The target is a predicted nucleotidyltransferase from Geotoga petraea.

Target sequence: MNKNIKNEIEKITNKIKDTENIKKIYLFGSYAYGNPNINSDIDLCIISDGNKRKIEIMNDIREKIGYSIDYPLDIIVYKPEEFIERANSKTSLENKISNNGVVIYEKRAS

Starting nanobody, numbered sequentially rather than by an antibody scheme: EVQLLESGGGEVQPGGSLRLSCAASGFTFRQYIMSWYRQAPGKQREWVSTIFGIFFTDYAESVKGRFTISRDNAKNTLYLQMSSLRAEDTAVYYCAKIAYFDYSGGYSADNVDYWGQGTLVTVKP

The two are predicted to dock like this:
């Protein structure tokens, strides 16, 4: 992972974590457990426990990130209960993320 | 509960080597960003090294080329291999579970979720 991708992941994560009710952010895909190349997406799985609908949460995140993205970015938003349920299927993407994704942000208990 | 238990500290001559270990429990170790920090007497705790997933390691400038961070996810253990040790490396070394990735901020201790108890490394003058 080069300096530019590290900076981009951090910049994006900082913008997302300040969105209301973000509980956890996983990095998944090539940068987490694969062999990334210059065309690889940054793949983020976002767990949000707020009352907003997932489409509204996604819109808030995209607004915070803005248009200045230097790398391909793929974002998926889940409610916590939904993510847990989908992760029960051993062949699902959610199962792979829950076992092999890298936690790059987790809201502290306070 | 999260537990981080460091070991492998001790006394060593300048130019010597030590390997620190940190046994982790209470969380899915392989998924978390892990770091080493150190605190010399009378100084603030400073970042030493970070390991992120399977690809990324990063080091404080003062230890680059001398220290190697690694992890064994099957054993839930974080390592710090230290070589070419100097008197200024004398410190208590802490294992840390990271709350969020802070590459540009210099891996501030404020980003640490849980700390270990520490292990003392003494490099004789």
């Amino acid at each position: 992972m080069n300096k530019n991708i590290k900076n981009e992941i951090e910049k994006i994560t900082n913008k997302i974590k300040d969105t209301e009710n973000i509980k956890k952010i996983y990095l998944f895909g090539s940068y987490a457990y694969g062999n990334p190349n210059i065309n690889s997406d940054i793949d983020l799985c976002i767990i949000s426990d707020g009352n907003k609908r997932k489409i509204e949460i996604m819109n808030d995140i995209r607004e915070k990130i803005g248009y200045s993205i230097d790398y391909p970015l793929d974002i998926i938003v889940y409610k916590p209960e939904e993510f847990i349920e989908r992760a029960n299927s051993k062949t699902s993407l959610e199962n792979k993320i829950s076992n092999n994704g890298v936690v790059i942000y987790e809201k502290r208990a306070s | 509960e999260v537990q981080l238990l460091e070991s492998g500290g001790g006394e060593v001559q300048p130019g010597g080597s030590l390997r620190l270990s940190c046994a982790a429990s209470g969380f899915t170790f392989r998924q978390y960003i892990m770091s080493w920090y150190r605190q010399a007497p009378g100084k603030q705790r400073e970042w030493v090294s970070t390991i992120f997933g399977i690809f990324f390691t990063d080091y404080a400038e003062s230890v680059k080329g001398r220290f190697t961070i690694s992890r064994d996810n099957a054993k839930n253990t974080l390592y710090l291999q230290m070589s070419s040790l100097r008197a200024e490396d004398t410190a208590v070394y802490y294992c840390a579970k990271i709350a969020y990735f802070d590459y540009s901020g210099g891996y501030s201790a404020d980003n640490v979720d849980y700390w270990g108890q520490g292990t003392l490394v003494t490099v004789k003058p």

Every structure and outcome here is a computed prediction, not a laboratory measurement.

Mutant 1 is p.Phe56Tyr/p.Gly105Thr. In the binder, CDR2 Phe56 rests against target Lys6, and CDR3 Gly105 grazes target Glu10. The predicted binding call is a loss. Tyr56 meets target Met1 and Tyr31 instead, while Thr105 stays peripheral. The added hydroxyl may displace the ring, though neither edit is isolated.

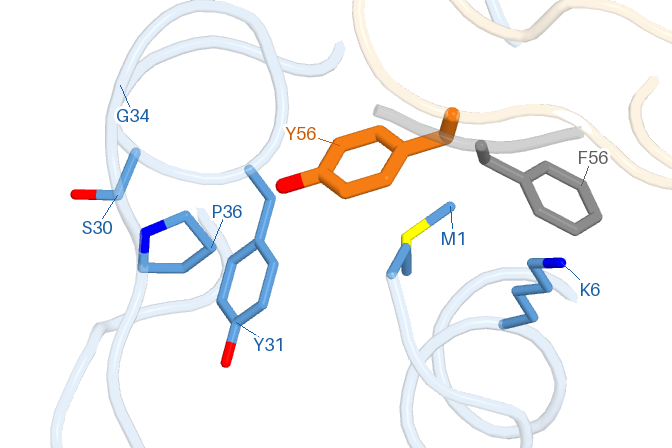
The p.Phe56Tyr site, with the old side chain gray, the new one orange, and target residues including Met1, Lys6 and Tyr31 blue. Only one of the repeated predictions is pictured each time, with dashes for its possible hydrogen bonds; the text counts only contacts that most of the models share.

Mutant 2, p.Phe101Leu, changes a CDR3 residue that touches target Lys6 and Glu10 and pairs backbones with target Ile104. The edit makes for a better predicted binder and enters the parent sequence. Leu101 keeps only the Glu10 contact, but binder Phe52, Ile54 and Phe56 gain target Lys6, Ala32 and Ile5, respectively. A smaller side chain may let CDR2 settle differently.

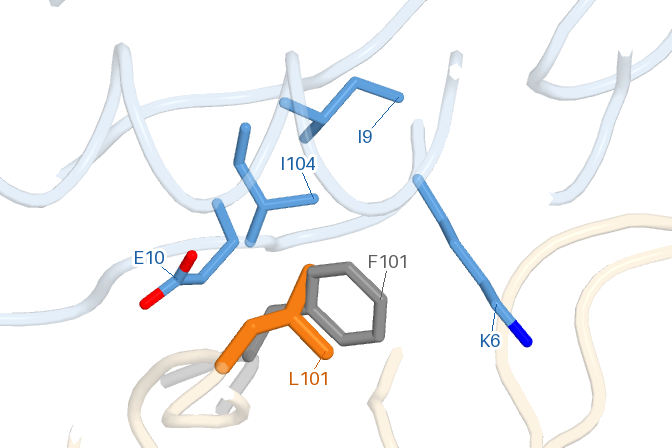
The p.Phe101Leu site with target Lys6, Ile9, Glu10 and Ile104.

Mutant 3 is p.Phe55Leu/p.Thr57Asp, in CDR2. Phe55 lies against target Pro36, and the Thr57 backbone hydrogen-bonds to target Lys6. Relative to the parent sequence, it is predicted to bind about the same and is not kept. Both contacts survive, which may explain the tolerance, and the Leu55 backbone adds a hydrogen bond to target Asn2.

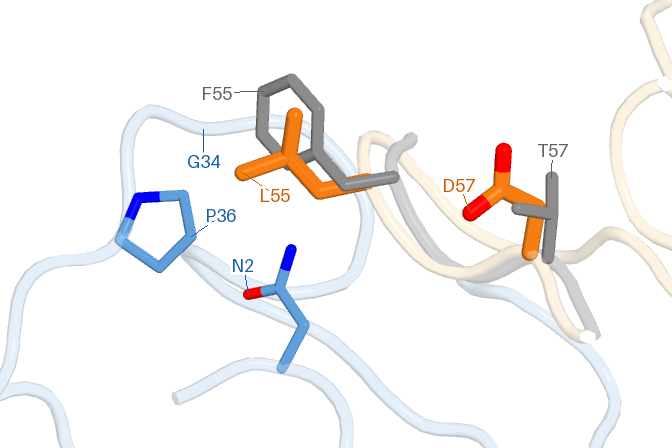
The p.Phe55Leu/p.Thr57Asp sites with target Asn2, Gly34 and Pro36.

Mutant 4, p.Asn111Tyr, replaces a CDR3 residue that skims target Arg108. The computed call is a large loss. Tyr111 is equally peripheral, while CDR2 loses contacts with target Ala32 and Tyr31. The local contacts do not explain this.

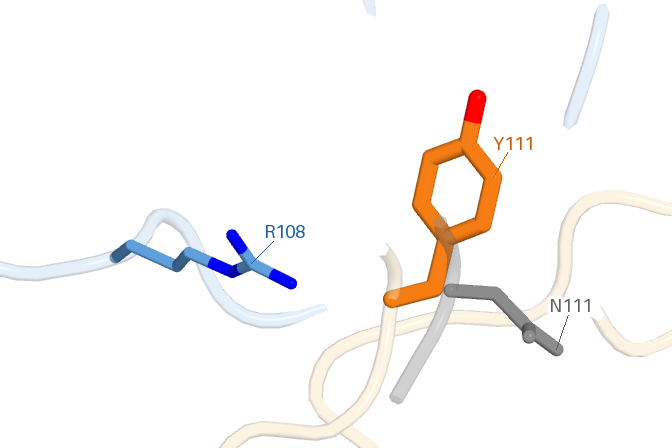
The p.Asn111Tyr site beside target Arg108.

Mutant 5 is p.Arg30Gln/p.Phe56Val. Arg30, in CDR1, hydrogen-bonds to the target Asn99 backbone, and Phe56 nestles among target Ile5, Lys6, Ile9 and Tyr31. The pair makes for a much worse predicted binder. Gln30 loses the bond, and Val56 reaches only target Met1. Either shortened side chain could be responsible.

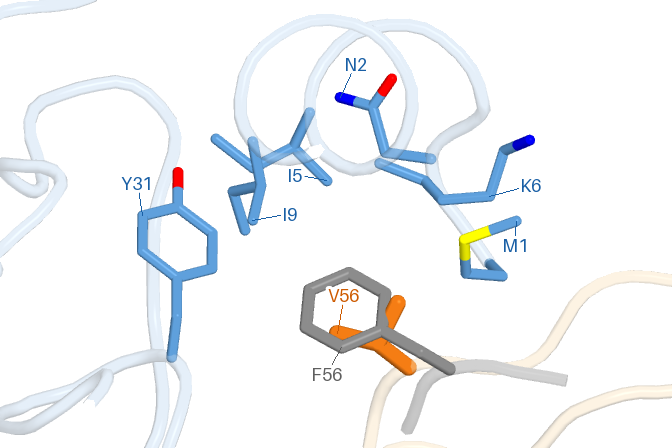
The p.Phe56Val site with target Met1, Ile5, Lys6, Ile9 and Tyr31.

Mutant 6, p.Tyr103Pro, removes a CDR3 aromatic ring lying on target Lys6 and Glu10. It is expected to bind worse than the parent sequence. Pro103 touches target Asn14 instead. Losing the ring or constraining the loop may outweigh the backbone bond that binder Leu101 regains with target Ile104.

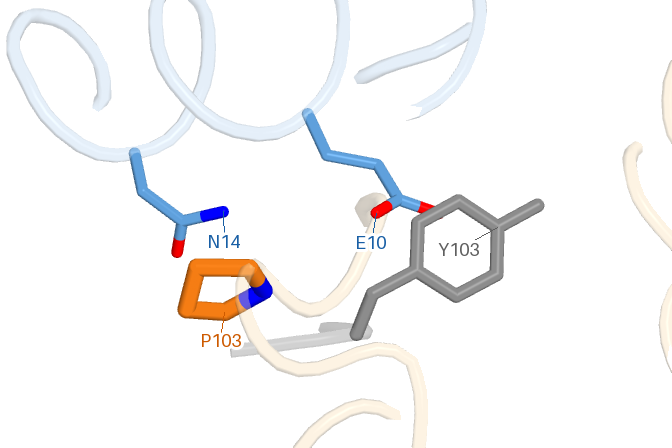
The p.Tyr103Pro site near target Glu10 and Asn14, with the old binder laid onto the new pose.

Mutant 7 is p.Gly53Leu/p.Phe56Met, in CDR2. Gly53 brushes target Ala32 and Val102, and Phe56 contacts target Ile5, Lys6, Ile9 and Tyr31. The predicted call is a large loss. The binder cannot be placed reliably, so crowding at 53 and poorer packing at 56 are only guesses.

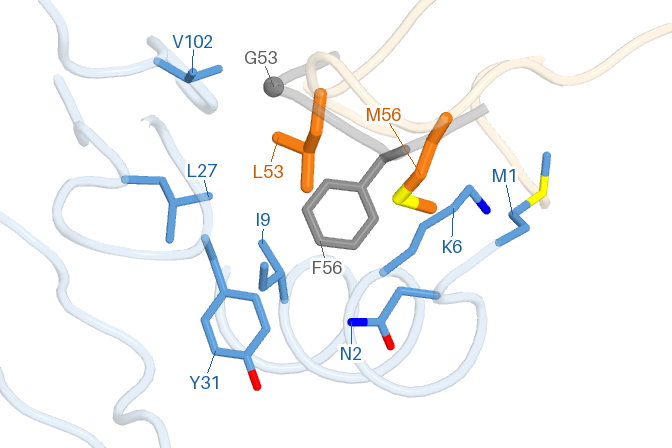
The p.Gly53Leu/p.Phe56Met sites with target Lys6, Ile9, Tyr31 and Val102.

Mutant 8 is p.Ile54Gly/p.Tyr103Ser. Ile54 touches target Ala32 and Tyr33, while Tyr103 covers target Lys6 and Glu10. The edits make for a far worse modelled binder. Gly54 has no lasting partner, and Ser103 hydrogen-bonds to target Glu10. The new bonds apparently cannot replace packing lost in both loops.

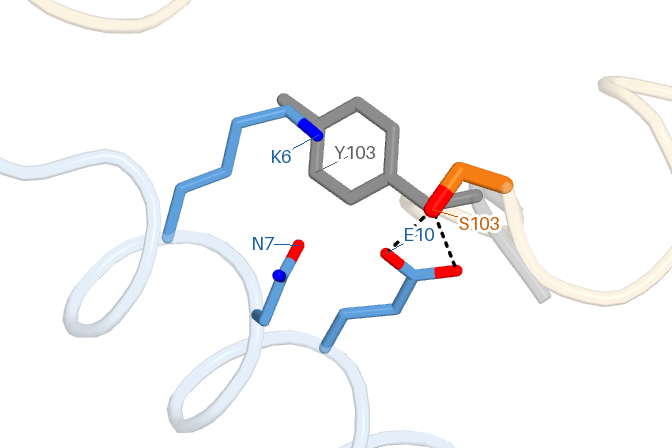
The p.Tyr103Ser site with target Lys6, Asn7 and Glu10.

Mutant 9 is p.Leu101Tyr/p.Tyr103Phe. Both old residues touch target Glu10, and Tyr103 also meets target Lys6. Predicted binding is much worse than for the parent sequence. Tyr101 adds target Ile9 and Ile104, Phe103 keeps only Glu10, and CDR2 loses target Ala32, Tyr33 and Pro36. A ring at 101 may hinder CDR2, although the hydroxyl removed at 103 could also matter.

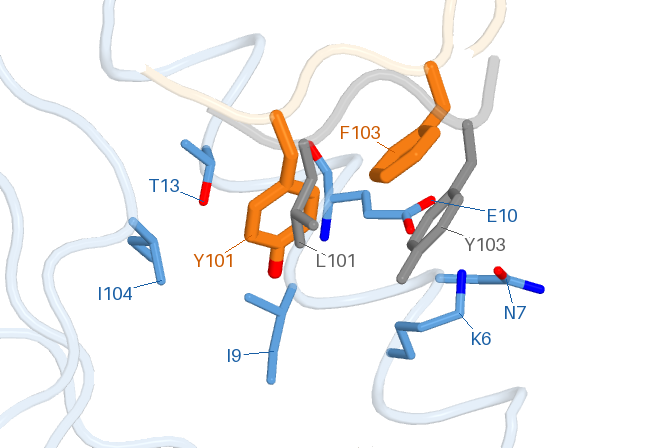
The p.Leu101Tyr/p.Tyr103Phe sites with target Lys6, Ile9, Glu10 and Ile104.

Mutant 10 is p.Gln31Asn, in CDR1. Gln31 hydrogen-bonds to the backbone of target Ser98 and Gly101, touches target Asn99 and pairs backbones with target Val103. The computed call is essentially no change, and the parent sequence stands. Asn31 drops the Asn99 contact but keeps the hydrogen bonds, so the shorter amide seems sufficient.

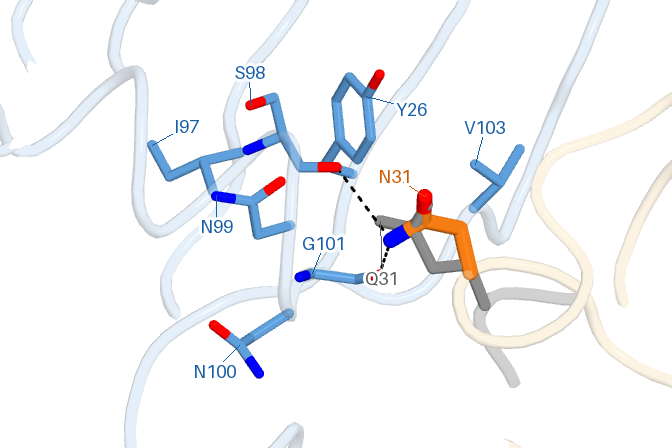
The p.Gln31Asn site with target Ser98, Asn99, Gly101 and Val103.

Mutant 11 is p.Gly53Pro/p.Asp102Gly. Gly53 grazes target Ala32 and Val102, and CDR3 Asp102 sits near the like-charged target Glu10. The pair leaves predicted binding roughly unchanged and is set aside. Pro53 rests on target Val102, and Gly102 removes the charge conflict. Lost CDR2 contacts with target Ala32 and Pro36 may offset any benefit.

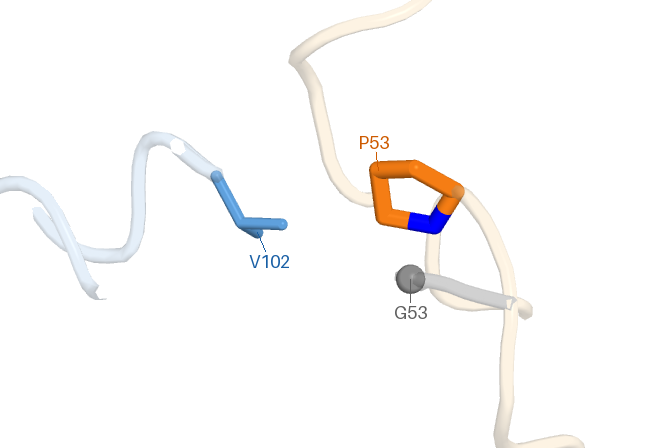
The p.Gly53Pro site beside target Val102, with the old binder laid onto the new pose.

Mutant 12 is p.Phe52Tyr/p.Thr57Glu, in CDR2. Phe52 contacts target Lys6 and Val102, and the Thr57 backbone bonds to that lysine. It is predicted to bind worse than the parent sequence. Tyr52 keeps its partners, but Glu57 has no stable contact. The lost bond or a poorly accommodated hydroxyl could be the cost.

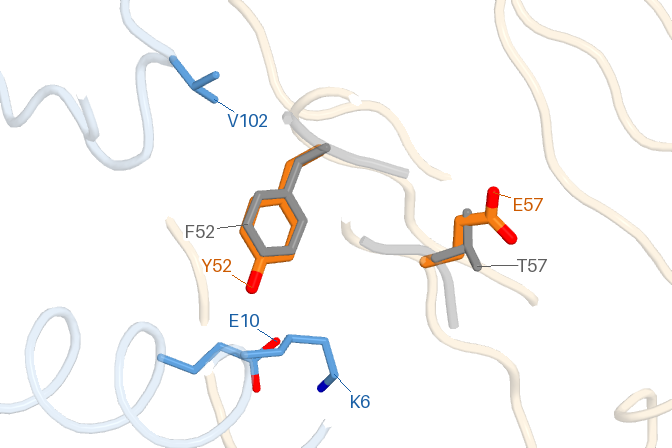
The p.Phe52Tyr/p.Thr57Glu sites with target Lys6, Glu10 and Val102.

Mutant 13 is p.Gln31Thr/p.Ala99Tyr. Gln31 bonds to target Ser98, Gly101 and Val103, and CDR3 Ala99 pairs backbones with target Glu106. The predicted call is a gain, and both edits join the parent sequence. Both positions keep their backbone pairing. Thr31 lies against target Asn99 and Gly101 without the old side-chain bonds, and Tyr99 reaches target Arg108. Aromatic rings pack well against arginine, but either edit may supply the gain.

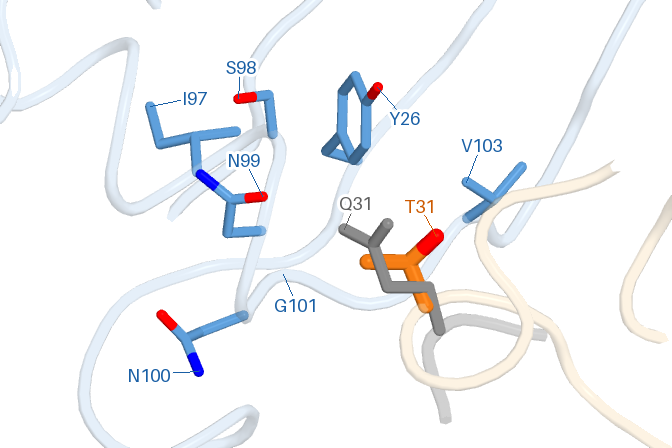
The p.Gln31Thr site with target Ser98, Asn99, Gly101 and Val103.

Mutant 14, p.Ile54Ala/p.Phe55Val, changes CDR2 residues that now lack consistent target contacts. The edits make for a better predicted binder and are carried forward. Ala54 forms backbone hydrogen bonds with target Tyr31 and Ala32 and touches target Tyr33, while Val55 meets target Pro36. Less bulk probably lets the two backbones approach.

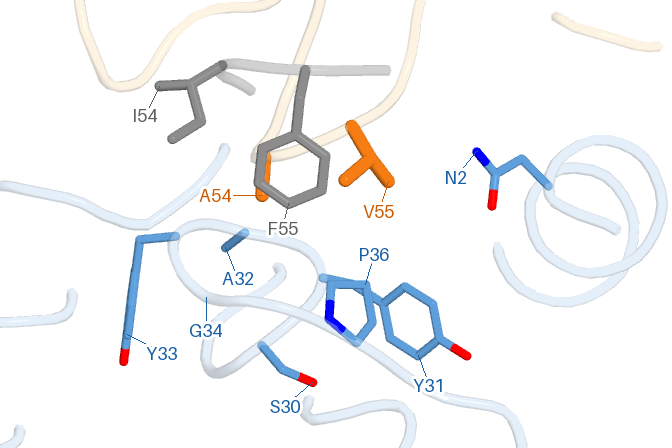
The p.Ile54Ala/p.Phe55Val sites with target Tyr31, Ala32, Tyr33 and Pro36, the old binder laid onto the new pose.

Mutant 15 is p.Lys97Ser/p.Tyr99Asp, in CDR3. Lys97 lightly touches target Glu106, while Tyr99 pairs with that residue's backbone and leans on target Arg108. It is expected to bind far worse than the parent sequence. No dependable arrangement emerges. Removing a positive charge and adding a negative one near target Glu106 may cause repulsion.

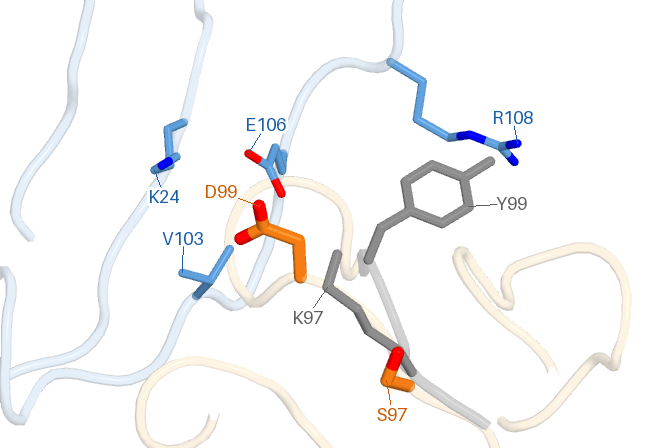
The p.Lys97Ser/p.Tyr99Asp mutant laid onto the earlier pose, with target Lys24, Val103, Glu106 and Arg108.

Mutant 16 is p.Phe56Tyr/p.Asp58Glu. Phe56 contacts target Asn2, Ile5, Lys6, Ile9 and Tyr31, and CDR2 Asp58 forms a salt bridge with that lysine. The computed call is a loss. Glu58 preserves the bridge, but Tyr56 shifts to target Met1 and hydrogen-bonds to its backbone. As in mutant 1, the hydroxyl may suit this largely nonpolar patch poorly.

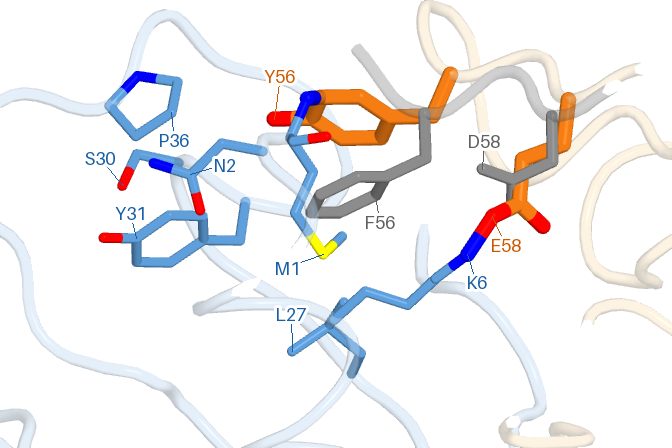
The p.Phe56Tyr/p.Asp58Glu sites with target Met1, Asn2, Lys6 and Tyr31.

Mutant 17, p.Phe52Leu, replaces the ring touching target Lys6 and Val102. It makes for a worse predicted binder. Leu52 retains only Val102, and binder Ala54 loses its backbone bond to target Tyr31. The phenyl ring may help position CDR2.

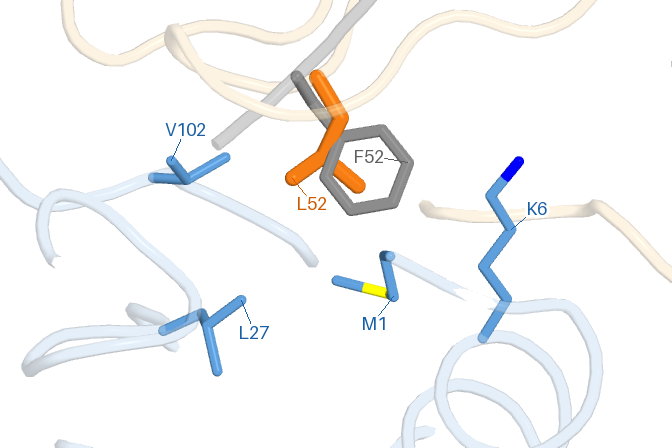
The p.Phe52Leu site with target Met1, Lys6, Leu27 and Val102.

Mutant 18, p.Val112Met, alters a CDR3 residue in marginal contact with target Arg108. Modelled binding is far worse than for the parent sequence. Met112 remains marginal, while binder Phe56 loses target Asn2 and binder Leu101 loses target Ile9. Local contacts offer no explanation, though the loop's shape may change.

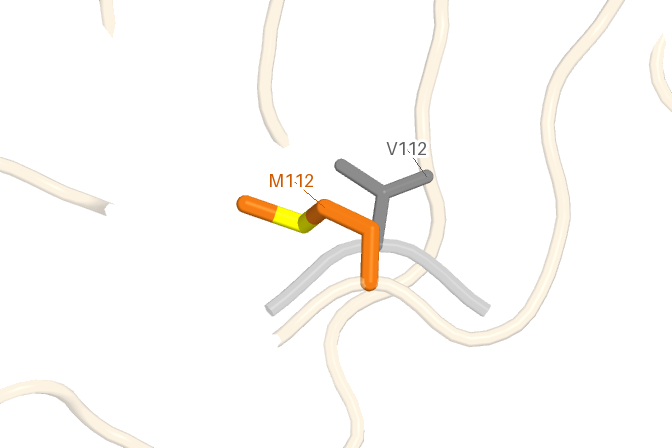
The p.Val112Met site, with no target residue close enough to draw.

The best design is mutant 14, carrying p.Gln31Thr/p.Ile54Ala/p.Phe55Val/p.Ala99Tyr/p.Phe101Leu. It is predicted to bind far better than the start, with a confidently modelled interface.

Final sequence: EVQLLESGGGEVQPGGSLRLSCAASGFTFRTYIMSWYRQAPGKQREWVSTIFGAVFTDYAESVKGRFTISRDNAKNTLYLQMSSLRAEDTAVYYCAKIYYLDYSGGYSADNVDYWGQGTLVTVKP

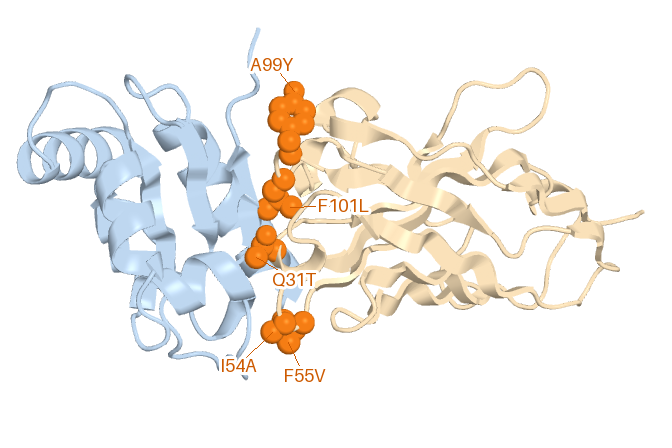
The final complex, with the target pale blue, the binder pale orange and side chains that differ from the start as orange spheres.

The predictions favor a binder whose backbone at 31, 99 and 101 pairs with the target strand at Val103, Glu106 and Ile104, respectively. They prefer leucine over an aromatic ring at 101, and Thr31 together with Tyr99, whose ring meets target Arg108. In CDR2, they favor the compact Ala54 and Val55 pair against target Tyr31 to Pro36, flanked by phenylalanines at 52 and 56. Along the target's first helix, the best design keeps an acid at binder position 58 for target Lys6, an aromatic Tyr103, and a Ser104 that hydrogen-bonds to target Glu10.

The predictions disfavor leucine at binder position 52, proline at 103, and the larger Tyr111 and Met112, despite their peripheral locations. On the less certain evidence of paired edits, they also discourage replacing binder Phe56 or making binder positions 97 and 99 more negative near target Glu106.